The problem at this site on L-2-amino-thiazoline-4-carboxylic acid hydrolase, from a Candidatus Lokiarchaeota archaeon, is how to cover a largely helical, phenylalanine-rich surface without stranding the polar groups in and around it. Aromatic rings and exposed glycines invite close nonpolar contact, while the neighbouring lysine, serine and arginine need either water or a hydrogen-bonding partner. Every structure and binding outcome described here comes from computation, not measurement.

The target sequence is: MSDIERFFKIKNKNTEELKEILIKNWMSHDGFWFFHCLQLCGIEKTNIINRAAVRSMSLLEIERLKKMFEIEIISTFDDLKNVIHLIFQVVKANFMDFEYFFPKDNVIIFRMNNCFAHDGVKRIGALEEYKCGIFLRIDCWLEGLDLEYETNPEDFGCLLRDYGKCERKYLFKFK

The starting design, a 77-residue minibinder, is: MDRLEARLLRVYEEEVAEHREEADYPDEVIEIARKLVLFLYVMFSYENGGGDFDEDEEDYAERAVRLSLRSFFRERR

Predicted starting complex, target first:
């Protein structure tokens, strides 16, 4: 046993455990970046900064995932369902209470059962004007996949605040 | 009030009292520090899936909050 292992009792972590901590660290950075921007700049500028950062990251994210999984043209809903499974296999950690399902052909419903962003901004008194970045990330993925769709609801700031539940329906159009 | 939240707010009160003995901090800074603790609490709760915290998890959260507050106040001295 090495001196480092003996001193700290370091144990190997599997891939899922490493993924969990990396995603928690990213969520922490994202949340505290938002928090401190809010204190210094106010909610209007912070929403703009946050959504710009989410868009930039999410467009890069989908290109990386397309390369990783060799995703090509998505021409059927069955192809899209498989791609959604692959994306969430990467981006969803075990602590995230997020669902997606396919109630009928060409329709995907995304549902967030617990939302750190909503609860965090509510607790510090900023919920009223908060604007969601989570569904912007999803929309950016679909944009990067060259998909056409309609959404319900179309307009919202925070789905939980505005409608009482964080749920959004996507109706896809294929040629 | 949740037990962990109450525990973390007591840490907040201790740190505020200690740091105000060493320097003047505007009320605005003190209020931001309180919001920081509440934001940390929500983050810990979310990461734990809304479940109960055991004693080790509470000790970890308390230490994280204390270190965060000390860093926060040091930067604003």
């Amino acid at each position: 046993m090495s001196d480092i292992e003996r001193f700290f009792k370091i144990k190997n972590k599997n891939t899922e455990e490493l993924k969990e901590i990396l995603i928690k660290n990213w969520m922490s950075h994202d949340g505290f970046w938002f928090f401190h921007c809010l204190q210094l700049c106010g909610i209007e500028k912070t929403n703009i900064i946050n959504r710009a950062a989410v868009r930039s990251m999410s467009l890069l994210e989908i290109e990386r995932l397309k390369k990783m999984f060799e995703i090509e043209i998505i021409s059927t809903f069955d192809d899209l369902k498989n791609v959604i499974h692959l994306i969430f296999q990467v981006v969803k950690a075990n602590f995230m209470d997020f669902e997606y399902f396919f109630p009928k052909d060409n329709v995907i419903i995304f549902r967030m059962n617990n939302c750190f962003a909503h609860d965090g901004v509510k607790r510090i008194g900023a919920l009223e004007e908060y604007k969601c970045g989570i569904f912007l990330r999803i929309d950016c993925w679909l944009e990067g996949l060259d998909l056409e769709y309609e959404t319900n609801p179309e307009d919202f700031g925070c789905l939980l605040r505005d409608y009482g539940k964080c749920e959004r329906k996507y109706l896809f159009k294929f040629k | 009030m949740d037990r962990l939240e109450a525990r973390l707010l007591r840490v907040y009160e201790e740190e505020v009292a200690e740091h105000r003995e060493e320097a003047d901090y505007p009320d605005e800074v003190i209020e931001i520090a309180r919001k920081l603790v509440l934001f940390l609490y929500v983050m810990f709760s979310y990461e734990n899936g809304g479940g109960d915290f055991d004693e080790d998890e509470e000790d970890y959260a308390e230490r994280a909050v204390r270190l965060s507050l000390r860093s926060f106040f040091r930067e604003r001295r």

The binder lays its second helix across the site. Its I32, K35, L36, F39, L40 and M43 cover the area around target F32 and F35. Binder V42 and Y46 lie against target F116, and binder E47 reaches target K24 and M27. From the first helix, binder E5 forms a salt bridge with target R123. Each mutant is made from, and compared with, the working design, meaning the best one so far. Edits always refer to the binder.

## Positions 35, 36, 38 and 39

K35->Y + L36->M + L38->W + F39->L has a strongly negative predicted effect. The mutant cannot be placed reliably on the target, so there are no new contacts to interpret. In the starting design, binder K35 and L36 lean on target F35, binder L38 meets target R123, and binder F39 spans target G31, F32, F35, F116, G120 and I124. Shrinking that central ring while enlarging its neighbours plausibly spoils the fit, but no single edit can be blamed.

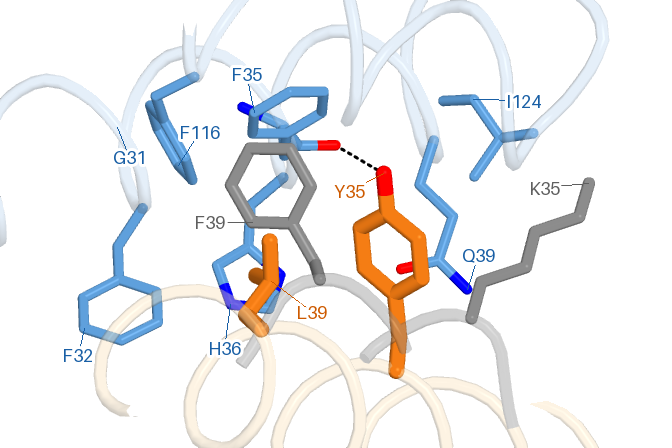
F39->L and K35->Y near target G31, F32, F35, F116 and I124, with old side chains in gray, new ones in orange and target residues in blue. The close-ups each come from a single predicted structure, whose polar contacts are dashed; the text follows the consensus of the predictions, so the two can differ.

## Position 36

L36->F leaves the ranking essentially unchanged. The ring keeps the leucine's contacts with target F32 and F35 and extends to target H36, while binder L38 loses touch with target R123. There is apparently room for a larger hydrophobic group here, but no net reward, and the leucine stays.

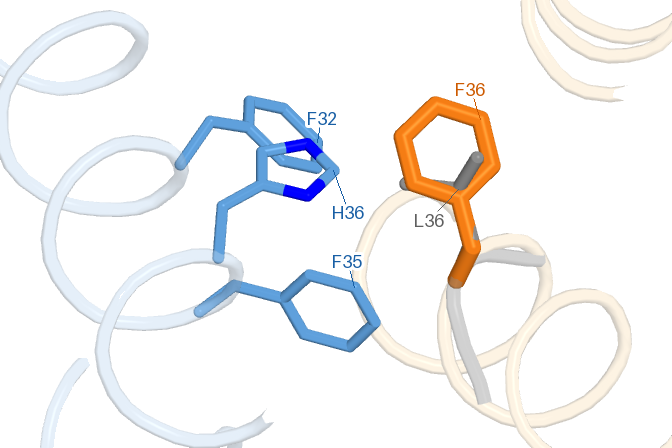
L36->F beside target F32, F35 and H36.

## Positions 39 and 41

F39->Y + Y41->D comes out ahead in the prediction and becomes the working design. Binder Y39 gives up target F32 but retains the ring's other contacts and adds a hydrogen bond to the backbone of target G31. Binder Y41 only grazes target R123, and the aspartate replacing it has no stable partner. Elsewhere, binder E47 picks up a hydrogen bond to target S28.

The tyrosine offers an attractive explanation, since its hydroxyl anchors a ring that is already well seated. The two edits arrive together, however, so that remains an inference.

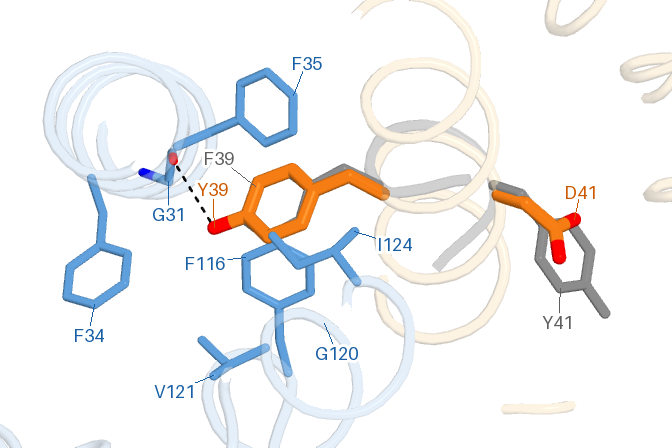
F39->Y and Y41->D, with target G31, F35, F116, G120 and I124.

## Position 47

E47->Q is expected to enhance affinity and is carried forward. The glutamine preserves the contacts with target K24 and M27 and the hydrogen bond to target S28. It also reaches target F95 and hydrogen bonds to the backbone of target K24.

Glutamate might seem the natural partner for a lysine, but it forms no salt bridge here. An amide of the same length can donate a hydrogen bond to a backbone carbonyl, which a carboxylate cannot, and probably costs less to shield from water beside methionine and phenylalanine.

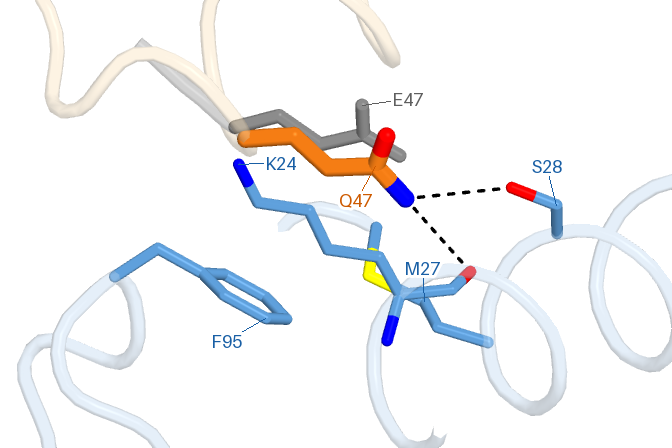
E47->Q among target K24, M27, S28 and F95.

## Positions 32, 36, 39 and 47

With I32->S + L36->F + Y39->Q + Q47->V, the design ranks far lower. Binder S32 hydrogen bonds to target Q39 but abandons target F35, and binder F36 again reaches target H36. The glutamine at binder position 39 finds the backbone of target G120 but loses target G31 and F116. Binder V47 no longer engages target M27 or S28, and binder Y46 also slips off M27.

Since L36->F is harmless alone, the other edits are the likelier causes. The new hydrogen bonds do not appear to repay the lost interactions, and the working design stands.

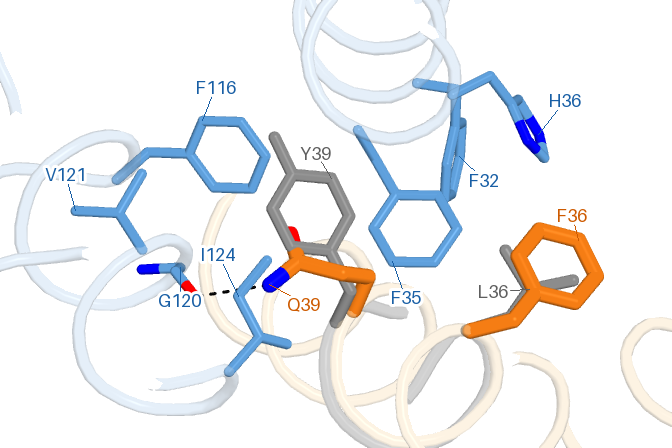
Y39->Q and L36->F, with target F32, F35, H36, F116, G120 and I124.

## Positions 28 and 75

E28->R + E75->A makes no appreciable difference to the prediction. Neither glutamate has a lasting contact with the target. Binder R28 merely brushes target Q39, and binder A75, on the third helix, remains uninvolved. Both positions seem too peripheral for their charge to matter much, and the pair is set aside.

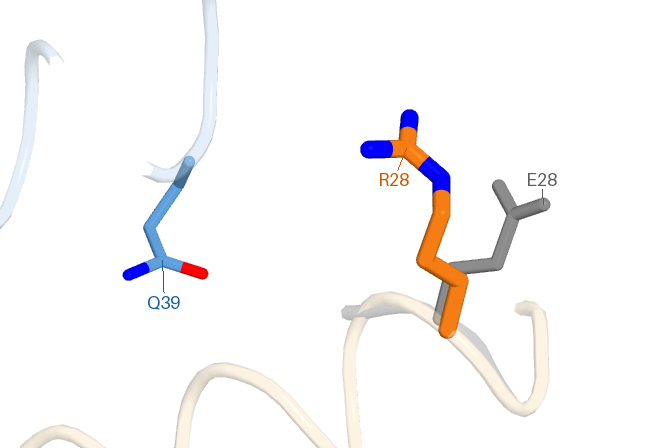
E28->R near target Q39.

## Position 19

H19->A is predicted to be harmless, though not helpful, and is not kept. This position is on the binder's first helix, where neither histidine nor alanine engages the target, so an unchanged ranking is unsurprising.

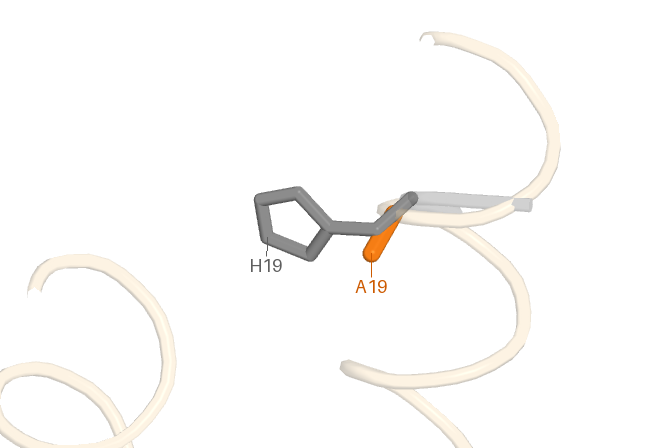
H19->A, with no target residue near enough to be drawn.

## Positions 5, 32, 35 and 43

E5->W + I32->Q + K35->F + M43->S is expected to reduce affinity sharply and is dropped. Binder W5 cannot maintain the salt bridge to target R123, although binder D41 forms one instead. Binder Q32 loses target F35, while the phenylalanine at binder position 35 simply reproduces the lysine's contacts. Binder S43 still meets target F32 and F116 but not S28, and binder Q47 loses target M27.

Replacing isoleucine and methionine with polar groups probably leaves the target's rings less well covered, though the individual contributions cannot be separated.

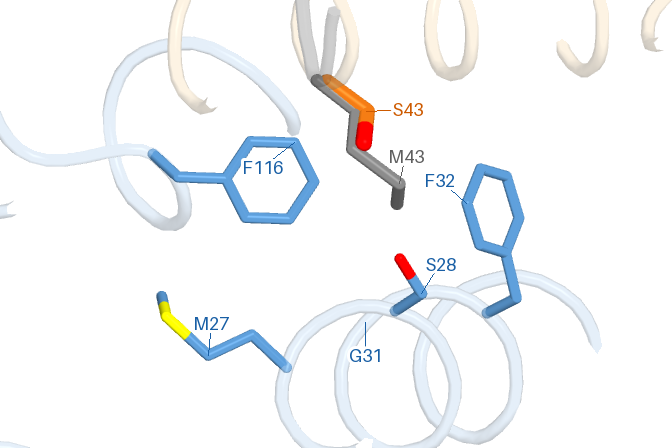
M43->S, with target M27, S28, G31, F32 and F116.

## Positions 5, 39, 42 and 43

E5->I + Y39->S + V42->G + M43->N falls far behind in the prediction. Binder I5 loses target R123, and binder S39 makes only glancing contacts where the tyrosine sits snugly. Binder G42 surrenders the valine's hold on target F116, D119 and G120, and glycine also tends to destabilize a helix. Binder N43 hydrogen bonds to target S28 but loses F116.

Three side chains therefore withdraw from target F116 at once, which probably hollows out the interface. A new hydrogen bond from binder Y46 to the backbone of target N114 does not rescue the mutant.

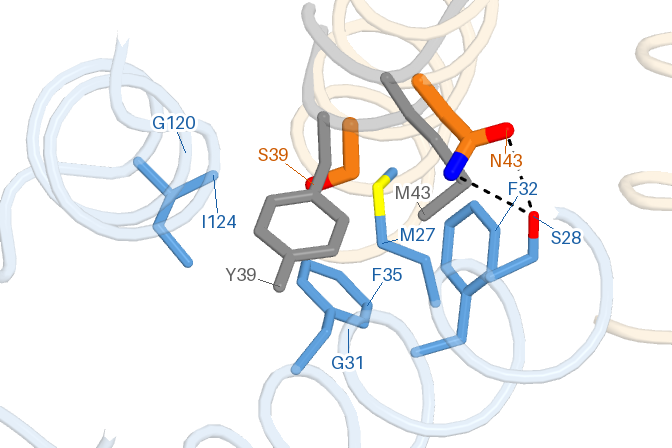
Y39->S and M43->N, with target S28, G31, F32, F35, G120 and I124.

## Positions 36, 42, 43 and 76

The predicted effect of L36->V + V42->F + M43->F + R76->Q is large and negative, so none of these edits is retained. Binder V36 loses target F32, binder F42 loses target R123, and binder F43 loses target F116. Binder Q76 gives up a faint contact with target H36.

More telling is the unedited binder Y39, which shifts toward target F32 and loses both F116 and its hydrogen bond to G31. Binder K35 also leaves target I124. The added rings may be too bulky for the helix to settle as before.

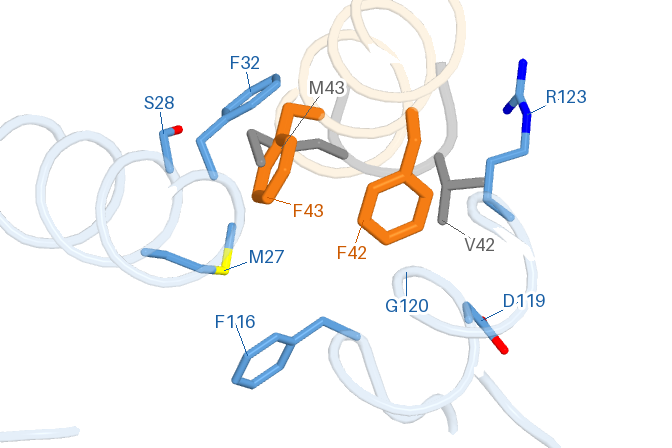
V42->F and M43->F, with target S28, F32, F116, D119, G120 and R123.

## Position 5

E5->V ranks about level with the working design, which keeps its glutamate. The valine only skims target R123, but binder D41 takes over the salt bridge. The arginine seems able to use either acid, which suggests that losing binder E5 is not in itself what harms the earlier combinations.

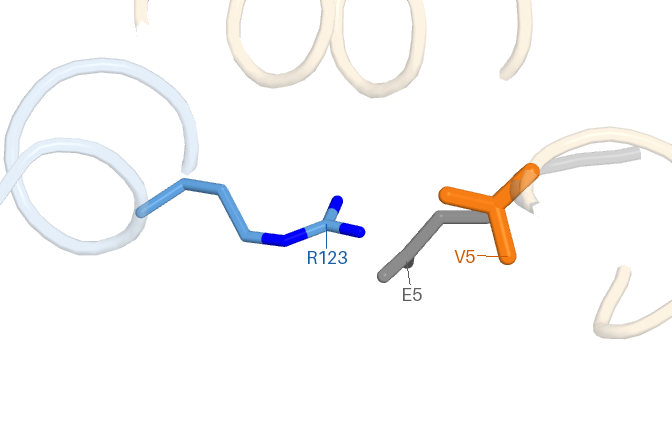
E5->V beside target R123.

## Position 28

On its own, E28->R has a neutral predicted effect and is not adopted. Where the glutamate has no partner, binder R28 now hydrogen bonds to the backbone of target Q39. A bond at the rim competes with water and restrains a flexible side chain, which may explain why it earns so little.

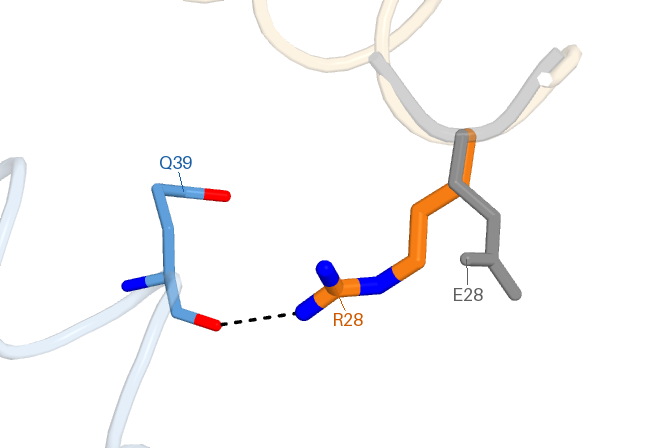
E28->R and target Q39.

## Positions 36, 39, 40 and 47

L36->V + Y39->E + L40->I + Q47->S is predicted to be very harmful, and the working design is unchanged. No dependable binding arrangement emerges, so only the old contacts can guide us. Binder E39 would put a charge in the tyrosine's largely nonpolar seat, and binder S47 is probably too short to bridge target K24, S28 and F95. Valine and isoleucine also favor helices less than the leucines they replace against target F32.

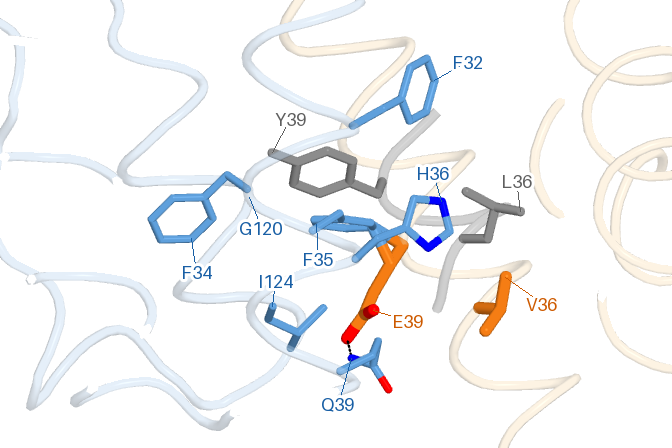
Y39->E and L36->V, with target F32, F35, H36, G120 and I124.

## Positions 28, 38, 40 and 75

E28->R + L38->D + L40->M + E75->A ranks higher, and all four edits enter the working design. Binder D38 turns the leucine's simple contact with target R123 into a salt bridge, and binder D41 pairs with the same arginine. Binder M40 keeps the contact with target F32, binder R28 bonds to the backbone of target Q39, and binder A75 remains uninvolved.

The edits at 28 and 75 are neutral as a pair, which points toward 38 or 40. Better charge pairing around target R123 is the most visible explanation, but the methionine may contribute too.

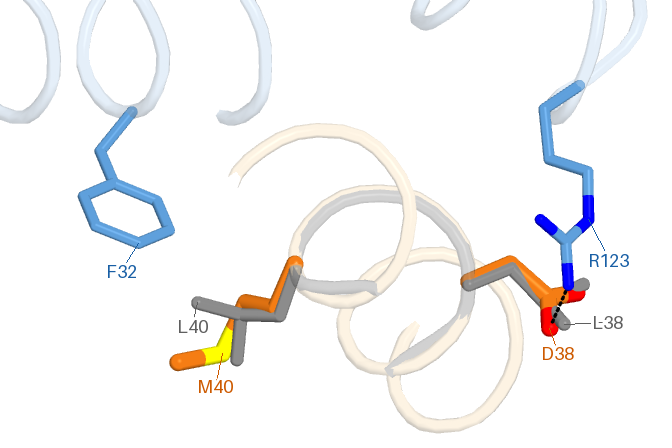
L38->D and L40->M, with target R123 and F32.

## Positions 36 and 47

L36->M + Q47->I comes out behind in the prediction and is discarded. Binder M36 keeps target F35 but loses F32. Binder I47 touches only target K24, forfeiting M27, F95 and the glutamine's hydrogen bonds. This fits a preference for a long, neutral, polar side chain at 47, although the edit at 36 may share the blame.

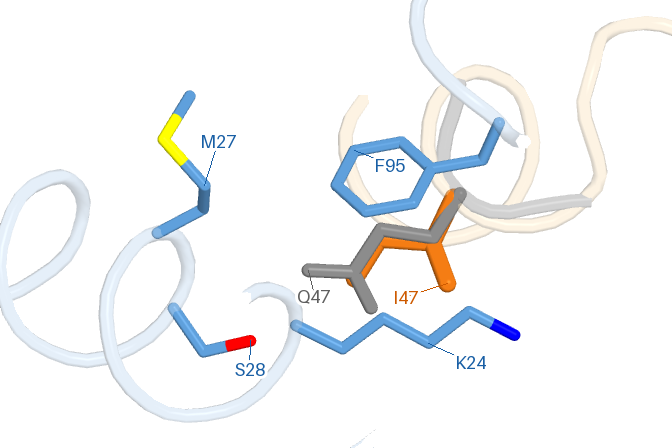
Q47->I among target K24, M27, S28 and F95.

## What the target wants

The best design overall carries E28->R + L38->D + F39->Y + L40->M + Y41->D + E47->Q + E75->A. It ranks far higher than the starting design, and its interface is predicted with confidence.

Its sequence is: MDRLEARLLRVYEEEVAEHREEADYPDRVIEIARKLVDYMDVMFSYQNGGGDFDEDEEDYAERAVRLSLRSFFRARR

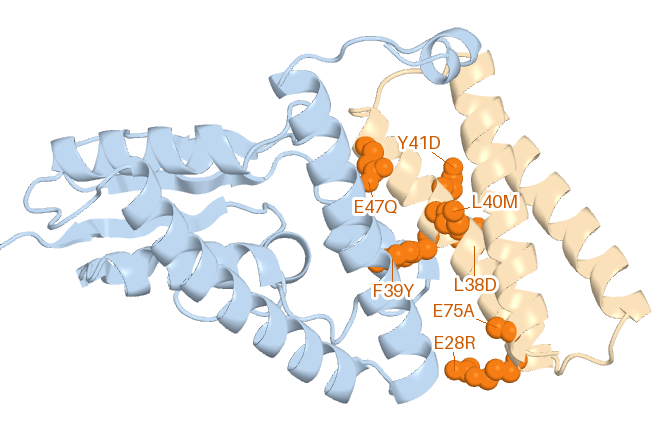
The whole final complex, with the target in pale blue, the binder in pale orange and the side chains that differ from the start as orange spheres.

The predictions favor a helix centred on an aromatic residue at binder position 39, with tyrosine able to contact target F35, F116, G120 and I124 while bonding to the G31 backbone. Around it they favor moderately sized hydrophobic side chains: binder I32, L36 and M40 over target F35 and F32, and binder V42 and M43 against target F116. Binder Y46 covers target M27, F95 and F116 in the final model, though it is never varied.

Toward the edges, the predictions favor glutamine at binder 47, the only gain traced to a single edit, and acidic partners for target R123, supplied by binder 5, 38 and 41. Binder positions 19, 28 and 75 appear to matter little.

The things to avoid, judging from combined edits, are small or charged replacements at binder 39, shrinking or greatly enlarging 42 and 43, polar groups at 32, and short or branched side chains at 47. In these models, a new hydrogen bond does not make up for giving away the hydrophobic centre.